# Designing a minibinder against the chaperone CesT

CesT is a bacterial chaperone that looks after the effector Tir before its secretion. The site considered here poses a mixed chemical problem: greasy side chains on exposed strands lie beside charged residues of both signs, with a flexible loop at the end of the chain close by. A binder has to cover the greasy part without leaving the charges unanswered. Every structure and every outcome below was computed, and no experiment stands behind any of them.

Target, CesT: MSTSHDAFRSLVTDYLVGRGKTPSQIEDADDYMLEARGRIVQLRLGREGTMLVSTMVFYNENDDTQVRDTAIAEFNAYHLFAGGYCLHVDERSQSLYVEQELTVSRFDADGLRDHMEDFAVRATNCARWYLKELAASDPGRTTDQLVFA

Starting binder, 92 residues: MYYFEHRLKAKLMFVAQMALQGIGEDEIEKKAKSLRGPEREFFSEFLDGAIKIIKSPLPPEEILEELLFLMKAKEKEWKKAQDEDEKKKKKK

A model of the two together, with the target as the first chain:
């Protein structure tokens, strides 16, 4: 019986080999930065038997924390129960992430590839939705202004 | 200031992601011009490098590796600049 770490590493290795890497190019890590559909997707070892997939959906130095917190509550009330997706803030950077916990043993490399692409699409939809929420709260600013405000 | 390097790192990552998504360099440059404060200098250099990288004839995975390398280089430059400022303040 392999450990949770061994299962995670084996899965990620198979996934990366499927994307053209040789095993010697793959570092032994608990945290990988991967590309899926134009997003930087972080894949991290989680609690026993789990892994975490996450991506940044928004960064704003001048956050209106009330709008952000309301949007998080709205998103999580729907998506946490329907798909296990969680929208949350990294407290140190104030950036907004979509995250999902996955069971490692439910995936082979092809299944993980398909899921990473689906996760990236859903995260892009979340980012798009959040920009609409920001625009509704401050109609005098363009979408471009909101992304780097 | 204690969270500034984390915020800079997040900002660089967000821009790198925008570049991977094919957001045009004009839009990225507009965002850089909206920046204020001391990080503007470091961020502007990152944007110039990022634009060159996304124009490279590389697959997306290699573009990501180049962008992450650039991010780490800019983070190191920021830390050196912060250390030098702290030394100047302590020499009084």

On the target, Met33, Leu34, Ile40 and Met56 supply the greasy strand surface. Arg19, Lys21, Glu35, Glu61 and Arg92 supply charge, and Asp144, Leu146, Val147 and Phe148 belong to the final loop. The starting binder met this site mainly with helices 1 and 4, while helix 2 reached towards the final loop. Each variant below was compared with the reference, meaning the best design so far.

1. In this binder, p.Arg7Leu + p.Pro60Ala was predicted to reduce binding, so the starting design remained the reference. Arg7, in helix 1, had hydrogen-bonded through its side chain to the backbone of target Glu61 and packed on target Ser93 and Gln94; Leu7 kept only Ser93. Pro60, in helix 4, had packed on target Glu35, and Ala60 lost that contact. The loss of arginine's polar reach may have contributed, but the pair cannot be separated.

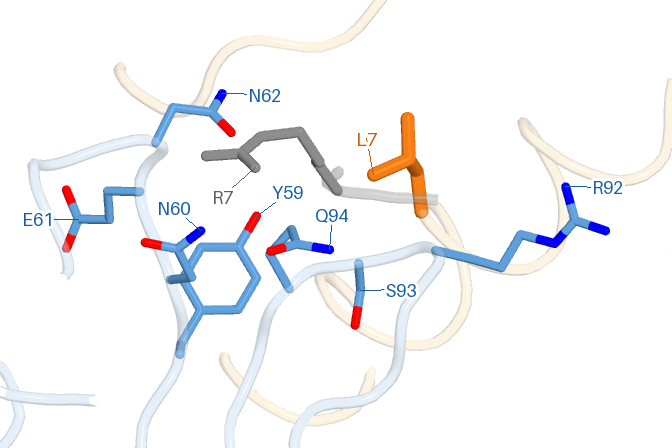
Close-up of p.Arg7Leu, with the old side chain in gray, the new one in orange and target residues including Glu61, Ser93 and Gln94 in blue. In every panel, a dashed line is a polar contact in that particular model; the text follows the consensus of the predictions, so the two can differ.

2. What happened to predicted binding with p.Gln21Ser + p.Ser34Lys is that it went up, and this variant became the reference. Gln21, in helix 1, had packed on target Gly38, which Ser21 only grazed. Ser34, in helix 2, had brushed target Phe148, and Lys34 held no lasting contact. Nearby, Met13 gained target Ile40, while Gln17 exchanged some hydrogen bonds for one to the backbone of Gly38. A smaller residue beside Gly38 may have eased the fit, though neither mutation was isolated.

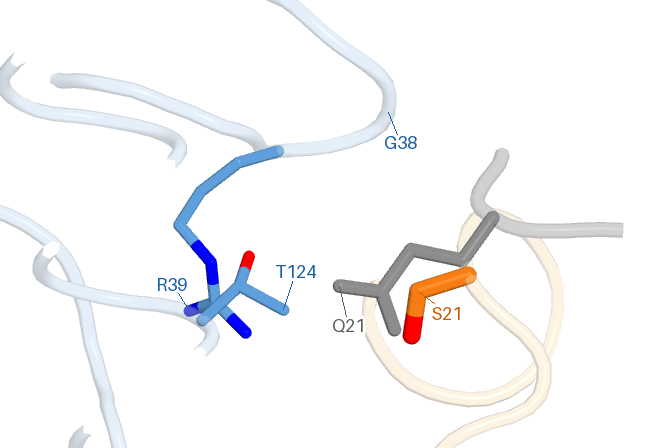
Close-up of p.Gln21Ser beside target Gly38, Arg39 and Thr124.

3. Evaluated next was p.Lys11Val, and this binder was predicted to bind more weakly than the reference, which stayed in place. Lys11, in helix 1, had packed on target Tyr59 and formed a salt bridge with target Glu61. Val11 still packed on Tyr59 but, having no charge, could not answer Glu61, which probably mattered. The whole binder also shifted, and Tyr2 lost its hydrogen bond to target Arg92.

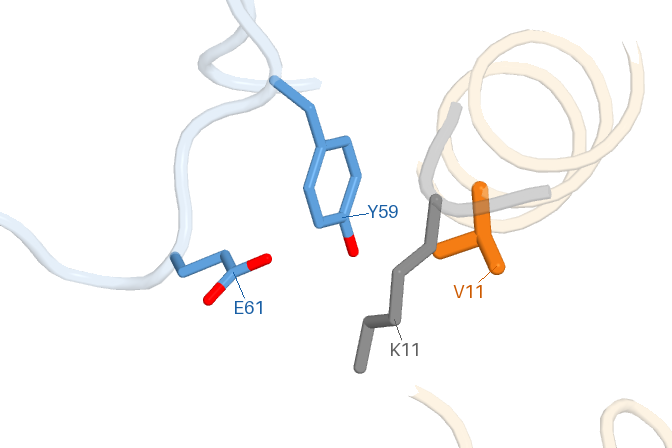
Close-up of p.Lys11Val beside target Tyr59 and Glu61.

4. The p.Lys31Val variant of the binder lost predicted affinity, and the reference was unchanged. Lys31, in helix 2, had packed on target Phe58 and hydrogen-bonded to the backbone of target Tyr59. Val31 touched nothing steadily, probably because it is short and has no polar group to offer. Tyr2 also lost its contacts with target Arg92, while Lys34 gained packing on target Asp144.

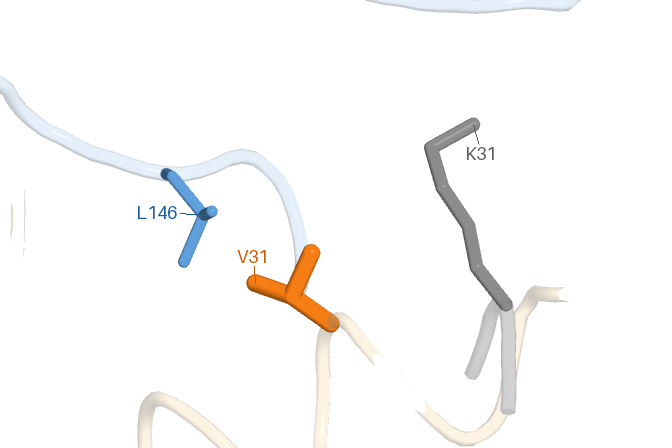
Close-up of p.Lys31Val near target Leu146, with the old binder laid onto the new pose.

5. The binder with p.His6Glu + p.Lys11Arg + p.Leu64His was a far weaker predicted hit than the reference, which was kept. His6 had packed on target Arg92 and Ser93, Lys11 had paired with target Glu61, and Leu64, in helix 4, had covered target Leu34, Glu35 and Ile40. With all three changed, the model found no binding arrangement it could trust, so there are no new contacts to read. Polar histidine in a greasy spot is one plausible culprit, but the trio hides which mutation did the harm.

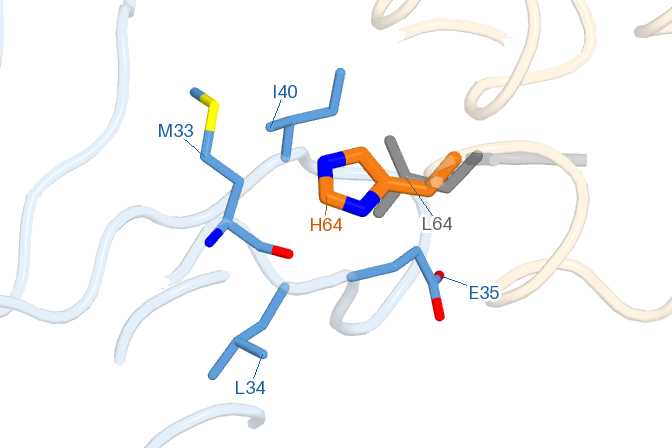
Close-up of p.Leu64His beside target Met33, Leu34, Glu35 and Ile40.

6. In this binder, p.His6Ala + p.Leu20Val + p.Leu35Tyr was predicted to boost binding, and all three mutations were carried into the new reference. Ala6 kept its packing on target Arg92 but lost Ser93. Val20, in helix 1, kept target Gly38 and added Ile40, a suitably greasy partner that may have helped. Tyr35, in the loop after helix 2, had no steady contact, like the leucine before it. Elsewhere, Gln17 gained target Phe148 and Met18 gained Val147, while Met13 and Phe14 both lost Met56. No single mutation can claim the gain.

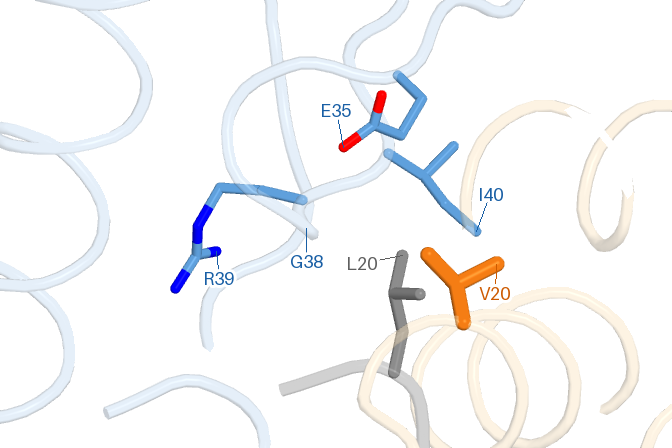
Close-up of p.Leu20Val beside target Glu35, Gly38, Arg39 and Ile40.

7. What happened to predicted binding with p.Ala10Leu + p.Gln17Trp is that it went down sharply, leaving the reference as it was. Ala10 had packed on target Tyr59. Gln17 had hydrogen-bonded to the backbone of target Gly38 and Ile40 while packing on Ile40 and Phe148. No reliable pose emerged for the variant. Both replacements are much larger, so crowding along helix 1 is a reasonable guess, with the blame unassigned.

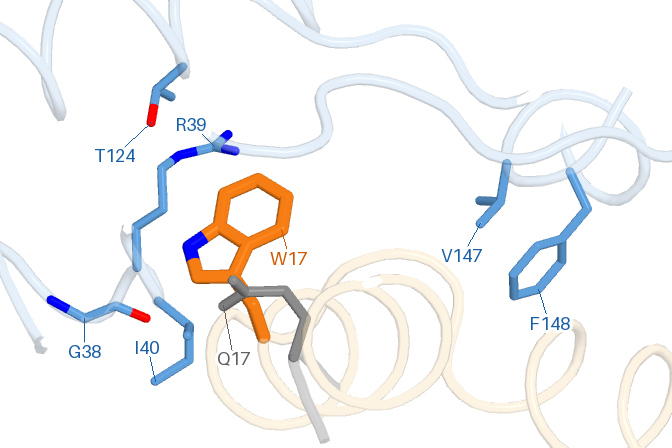
Close-up of p.Gln17Trp beside target Gly38, Arg39, Ile40, Val147 and Phe148.

8. Evaluated next was p.Ala6Pro + p.Leu68Arg, and this binder was predicted to bind far more weakly than the reference, which stood. The contacts say little about why: Pro6 still packed on target Arg92, and Arg68, in helix 4, still packed on target Met33. The one recorded loss was Tyr2 packing on Arg92. Charged arginine against greasy Met33 may have been costly, but the pair leaves that open.

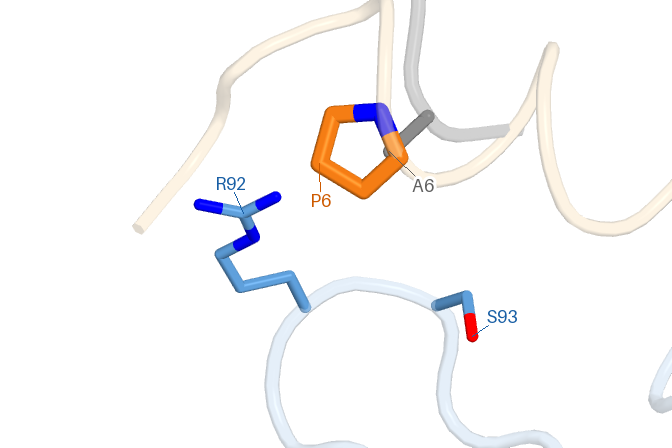
Close-up of p.Ala6Pro beside target Arg92 and Ser93.

9. The p.Arg7Met + p.Ala16Val variant of the binder lost a great deal of predicted affinity, and the reference held. In the reference, Arg7 only grazed target Arg92 and Ala16 only grazed target Ile40, so neither looked important. Yet the variant gave no dependable pose. The extra bulk of valine in helix 1 might have disturbed the fit, but the old contacts do not settle it.

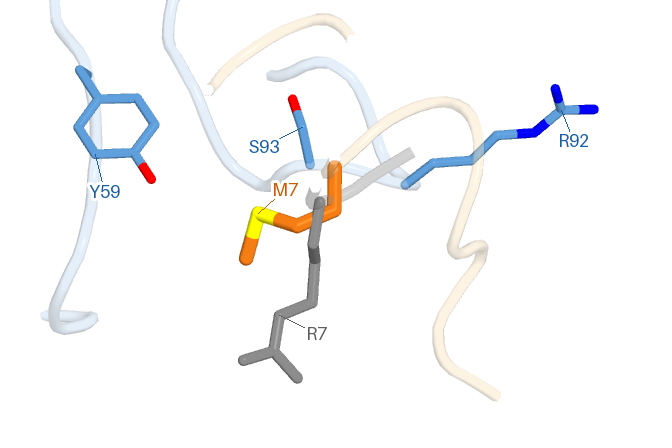
Close-up of p.Arg7Met beside target Tyr59, Arg92 and Ser93.

10. The binder with p.Tyr3Thr was a far weaker predicted hit than the reference, which was retained. Tyr3, in the loop before helix 1, had packed on target Arg92, and Thr3 merely brushed it. Threonine lacks the broad aromatic face that can lie against arginine, the likeliest reason for the drop. Contacts further away went too, including the salt bridge between the binder's Glu61 and target Arg19.

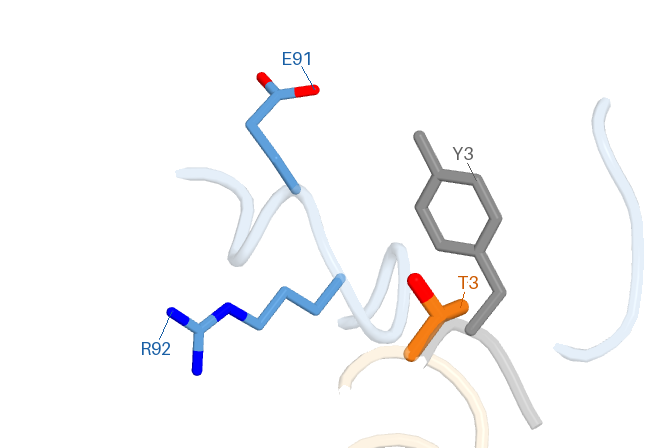
Close-up of p.Tyr3Thr beside target Glu91 and Arg92.

11. In this binder, p.Lys11Arg was predicted to reduce binding greatly, and the reference did not change. Arg11 kept the positive charge, kept packing on target Tyr59 and even gained a hydrogen bond to it. The losses lay elsewhere: Tyr2 left target Arg92, and Lys72 lost a salt bridge with target Glu27. Arginine's bulkier head may have fitted less well, but these contacts do not account for so large a fall.

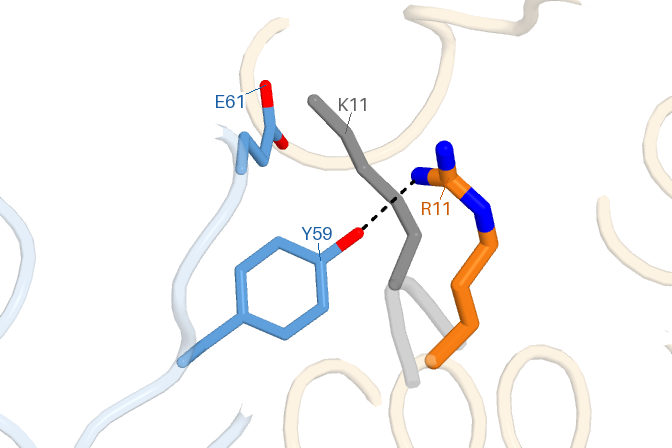
Close-up of p.Lys11Arg beside target Tyr59 and Glu61.

12. What happened to predicted binding with p.Phe14Ala is that it went up, and the mutation was carried forward into a new reference. Phe14, in helix 1, had packed on target Tyr59 and Phe148, and small Ala14 still touched both. Less crowding is the likely benefit. Around it, Lys11 gained a hydrogen bond to target Tyr59, Met18 exchanged Val147 for Leu146, and Lys34 formed a salt bridge with target Asp144.

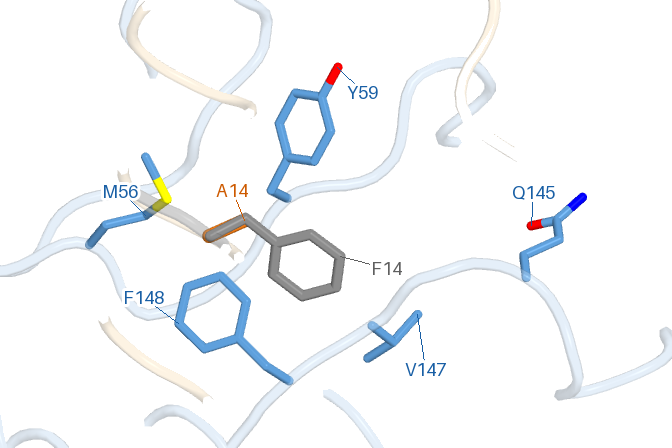
Close-up of p.Phe14Ala beside target Met56, Tyr59, Val147 and Phe148.

13. Evaluated next was p.Tyr35Phe, and this binder was predicted to bind about as strongly as the reference, which was kept. By now Tyr35 packed on target Tyr59 and Leu146. Phe35 did the same and added packing on target Glu61. The two residues differ only by a hydroxyl group, which therefore seems to matter little here.

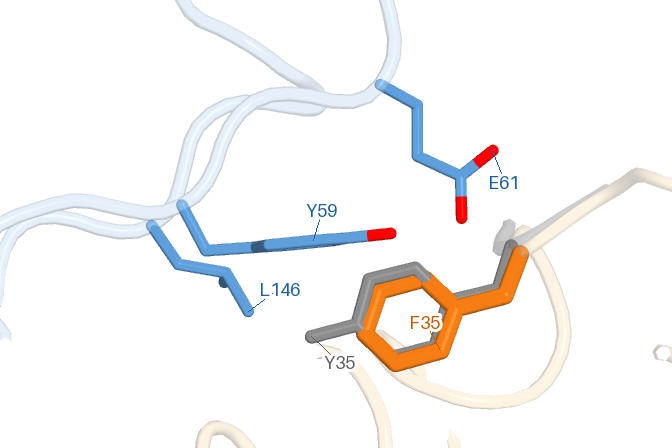
Close-up of p.Tyr35Phe beside target Tyr59, Glu61 and Leu146.

14. The p.Glu86Asp variant of the binder roughly kept its predicted affinity, and the reference stayed. Residue 86, towards the end of helix 4, had no steady target contact before or after, and the negative charge was preserved, so little change is unsurprising. Some contacts near target Asp144 and Leu146 did disappear, including the salt bridge from Lys34, without a clear cost.

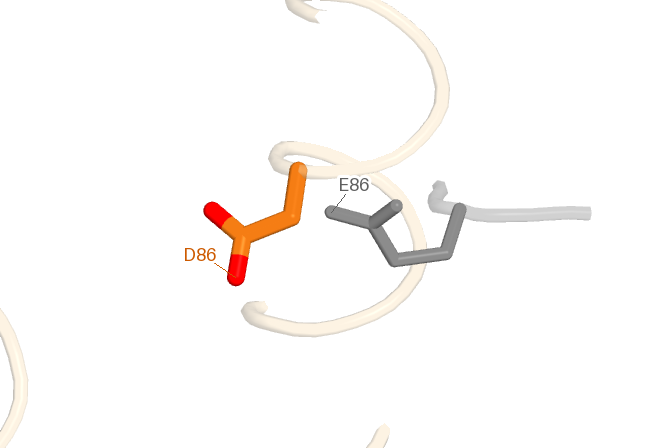
Close-up of p.Glu86Asp, with the old binder laid onto the new pose and no target residue near enough to draw.

15. The binder with p.Lys31Leu + p.Glu65Lys was a far weaker predicted hit than the reference, which remained. Leu31 still packed on target Leu146, as Lys31 had. Glu65, in helix 4, had formed a salt bridge with target Lys21, whereas Lys65 carries the same charge as Lys21 and made no steady contact. That reversal probably hurt, though the mutations were not tested apart. Lys34 also lost its salt bridge with target Asp144.

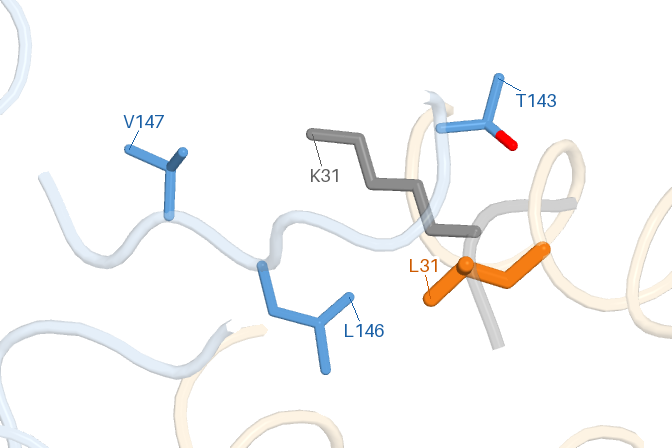
Close-up of p.Lys31Leu beside target Thr143, Leu146 and Val147.

16. In this binder, p.Lys11Arg + p.Ala14Val + p.Glu62Asp was predicted to reduce binding greatly, so the reference held. Arg11 kept target Tyr59 and the salt bridge with target Glu61 but lost the hydrogen bond to Tyr59. Val14 touched Tyr59 and Phe148 just as Ala14 had, and Asp62, in helix 4, gained a salt bridge with target Lys21. Arg11 had already fared badly alone on an earlier reference, so it may be responsible here, leaving Val14 and Asp62 unjudged.

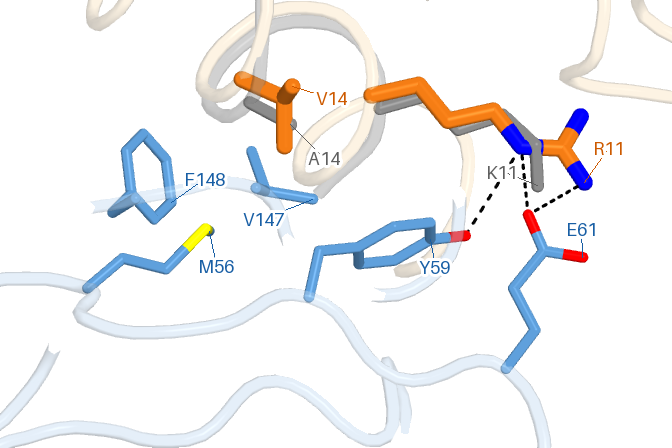
Close-up of p.Lys11Arg and p.Ala14Val beside target Tyr59, Glu61, Val147 and Phe148.

17. What happened to predicted binding with p.Pro60Arg is that it went down, and the reference was unchanged. Both Pro60 and Arg60 packed on target Glu35. Opposite charges might have been expected to help, yet no salt bridge appeared. Compact, rigid proline may simply suit this spot better than a long, flexible side chain.

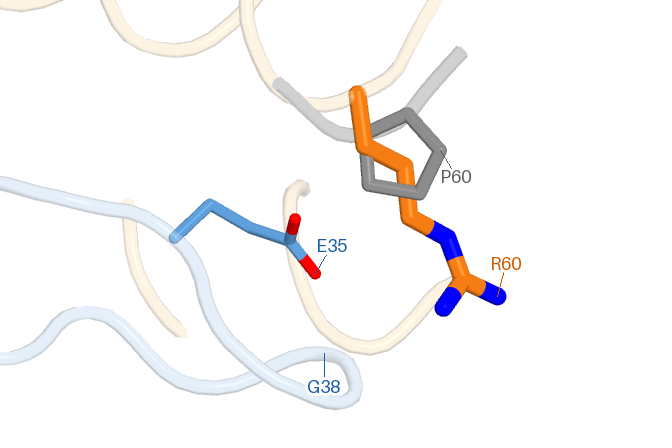
Close-up of p.Pro60Arg beside target Glu35 and Gly38.

18. Evaluated last was p.Glu61Ser, and this binder was predicted to bind more weakly than the reference. The binder's Glu61, in helix 4, had formed a salt bridge with target Arg19. Uncharged Ser61 only skimmed Arg19 and Glu35, and losing that charge pairing is the likely reason. Tyr35 also lost its packing on target Leu146.

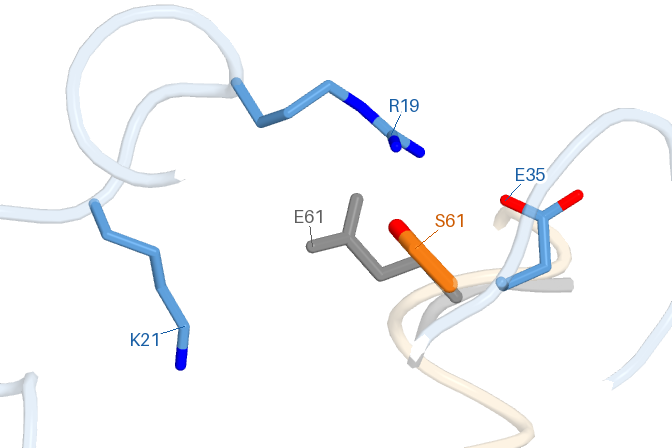
Close-up of p.Glu61Ser beside target Arg19, Lys21 and Glu35.

The reference set by p.Phe14Ala was therefore the overall best, predicted to bind far more strongly than the starting design. It carries p.His6Ala, p.Phe14Ala, p.Leu20Val, p.Gln21Ser, p.Ser34Lys and p.Leu35Tyr.

Final binder: MYYFEARLKAKLMAVAQMAVSGIGEDEIEKKAKKYRGPEREFFSEFLDGAIKIIKSPLPPEEILEELLFLMKAKEKEWKKAQDEDEKKKKKK

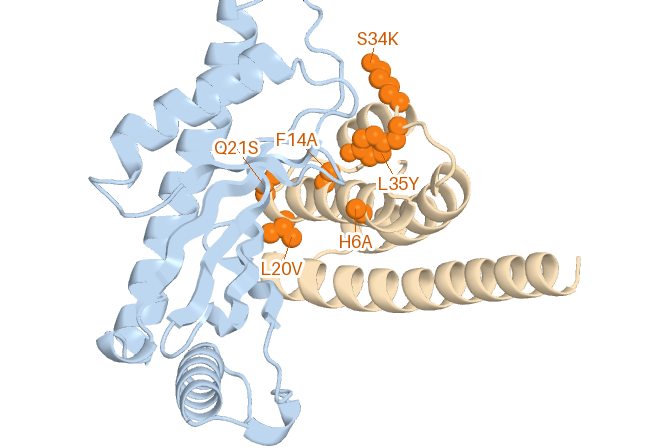
The whole final complex, with the target in pale blue, the binder in pale orange and the side chains that differ from the start as orange spheres.

What does this target want from a binder? The predictions favor a greasy core edged with matched charges. In the core, Met13, Val20, Leu64 and Leu68 cover target Met33, Leu34, Ile40 and Met56. Polar or charged replacements at 64 and 68 appeared only in failed combinations, so caution there is sensible rather than proven.

Around that core, the clearest evidence comes from single mutations. An aromatic residue at position 3 is favored against target Arg92. Lysine is favored at 11, near target Tyr59 and Glu61, since both valine and arginine did worse. Lysine also beat valine at 31, and glutamate beat serine at 61, where it pairs with target Arg19. Glutamate at 65 suits target Lys21, though its reversal was tested only alongside another change.

Size matters as well. Alanine was preferred to phenylalanine at 14, beneath target Tyr59 and Phe148, and proline to arginine at 60. Gln17 both hydrogen-bonds and packs, and the one attempt to enlarge it, made together with a larger residue at 10, failed. At 35, tyrosine and phenylalanine were predicted to serve about equally.

The things to avoid, then, are unanswered or reversed charges at the rim, and added bulk along helix 1 where it already lies close to the target. Keeping a contact is no guarantee either: several variants held theirs and were still predicted to bind far more weakly.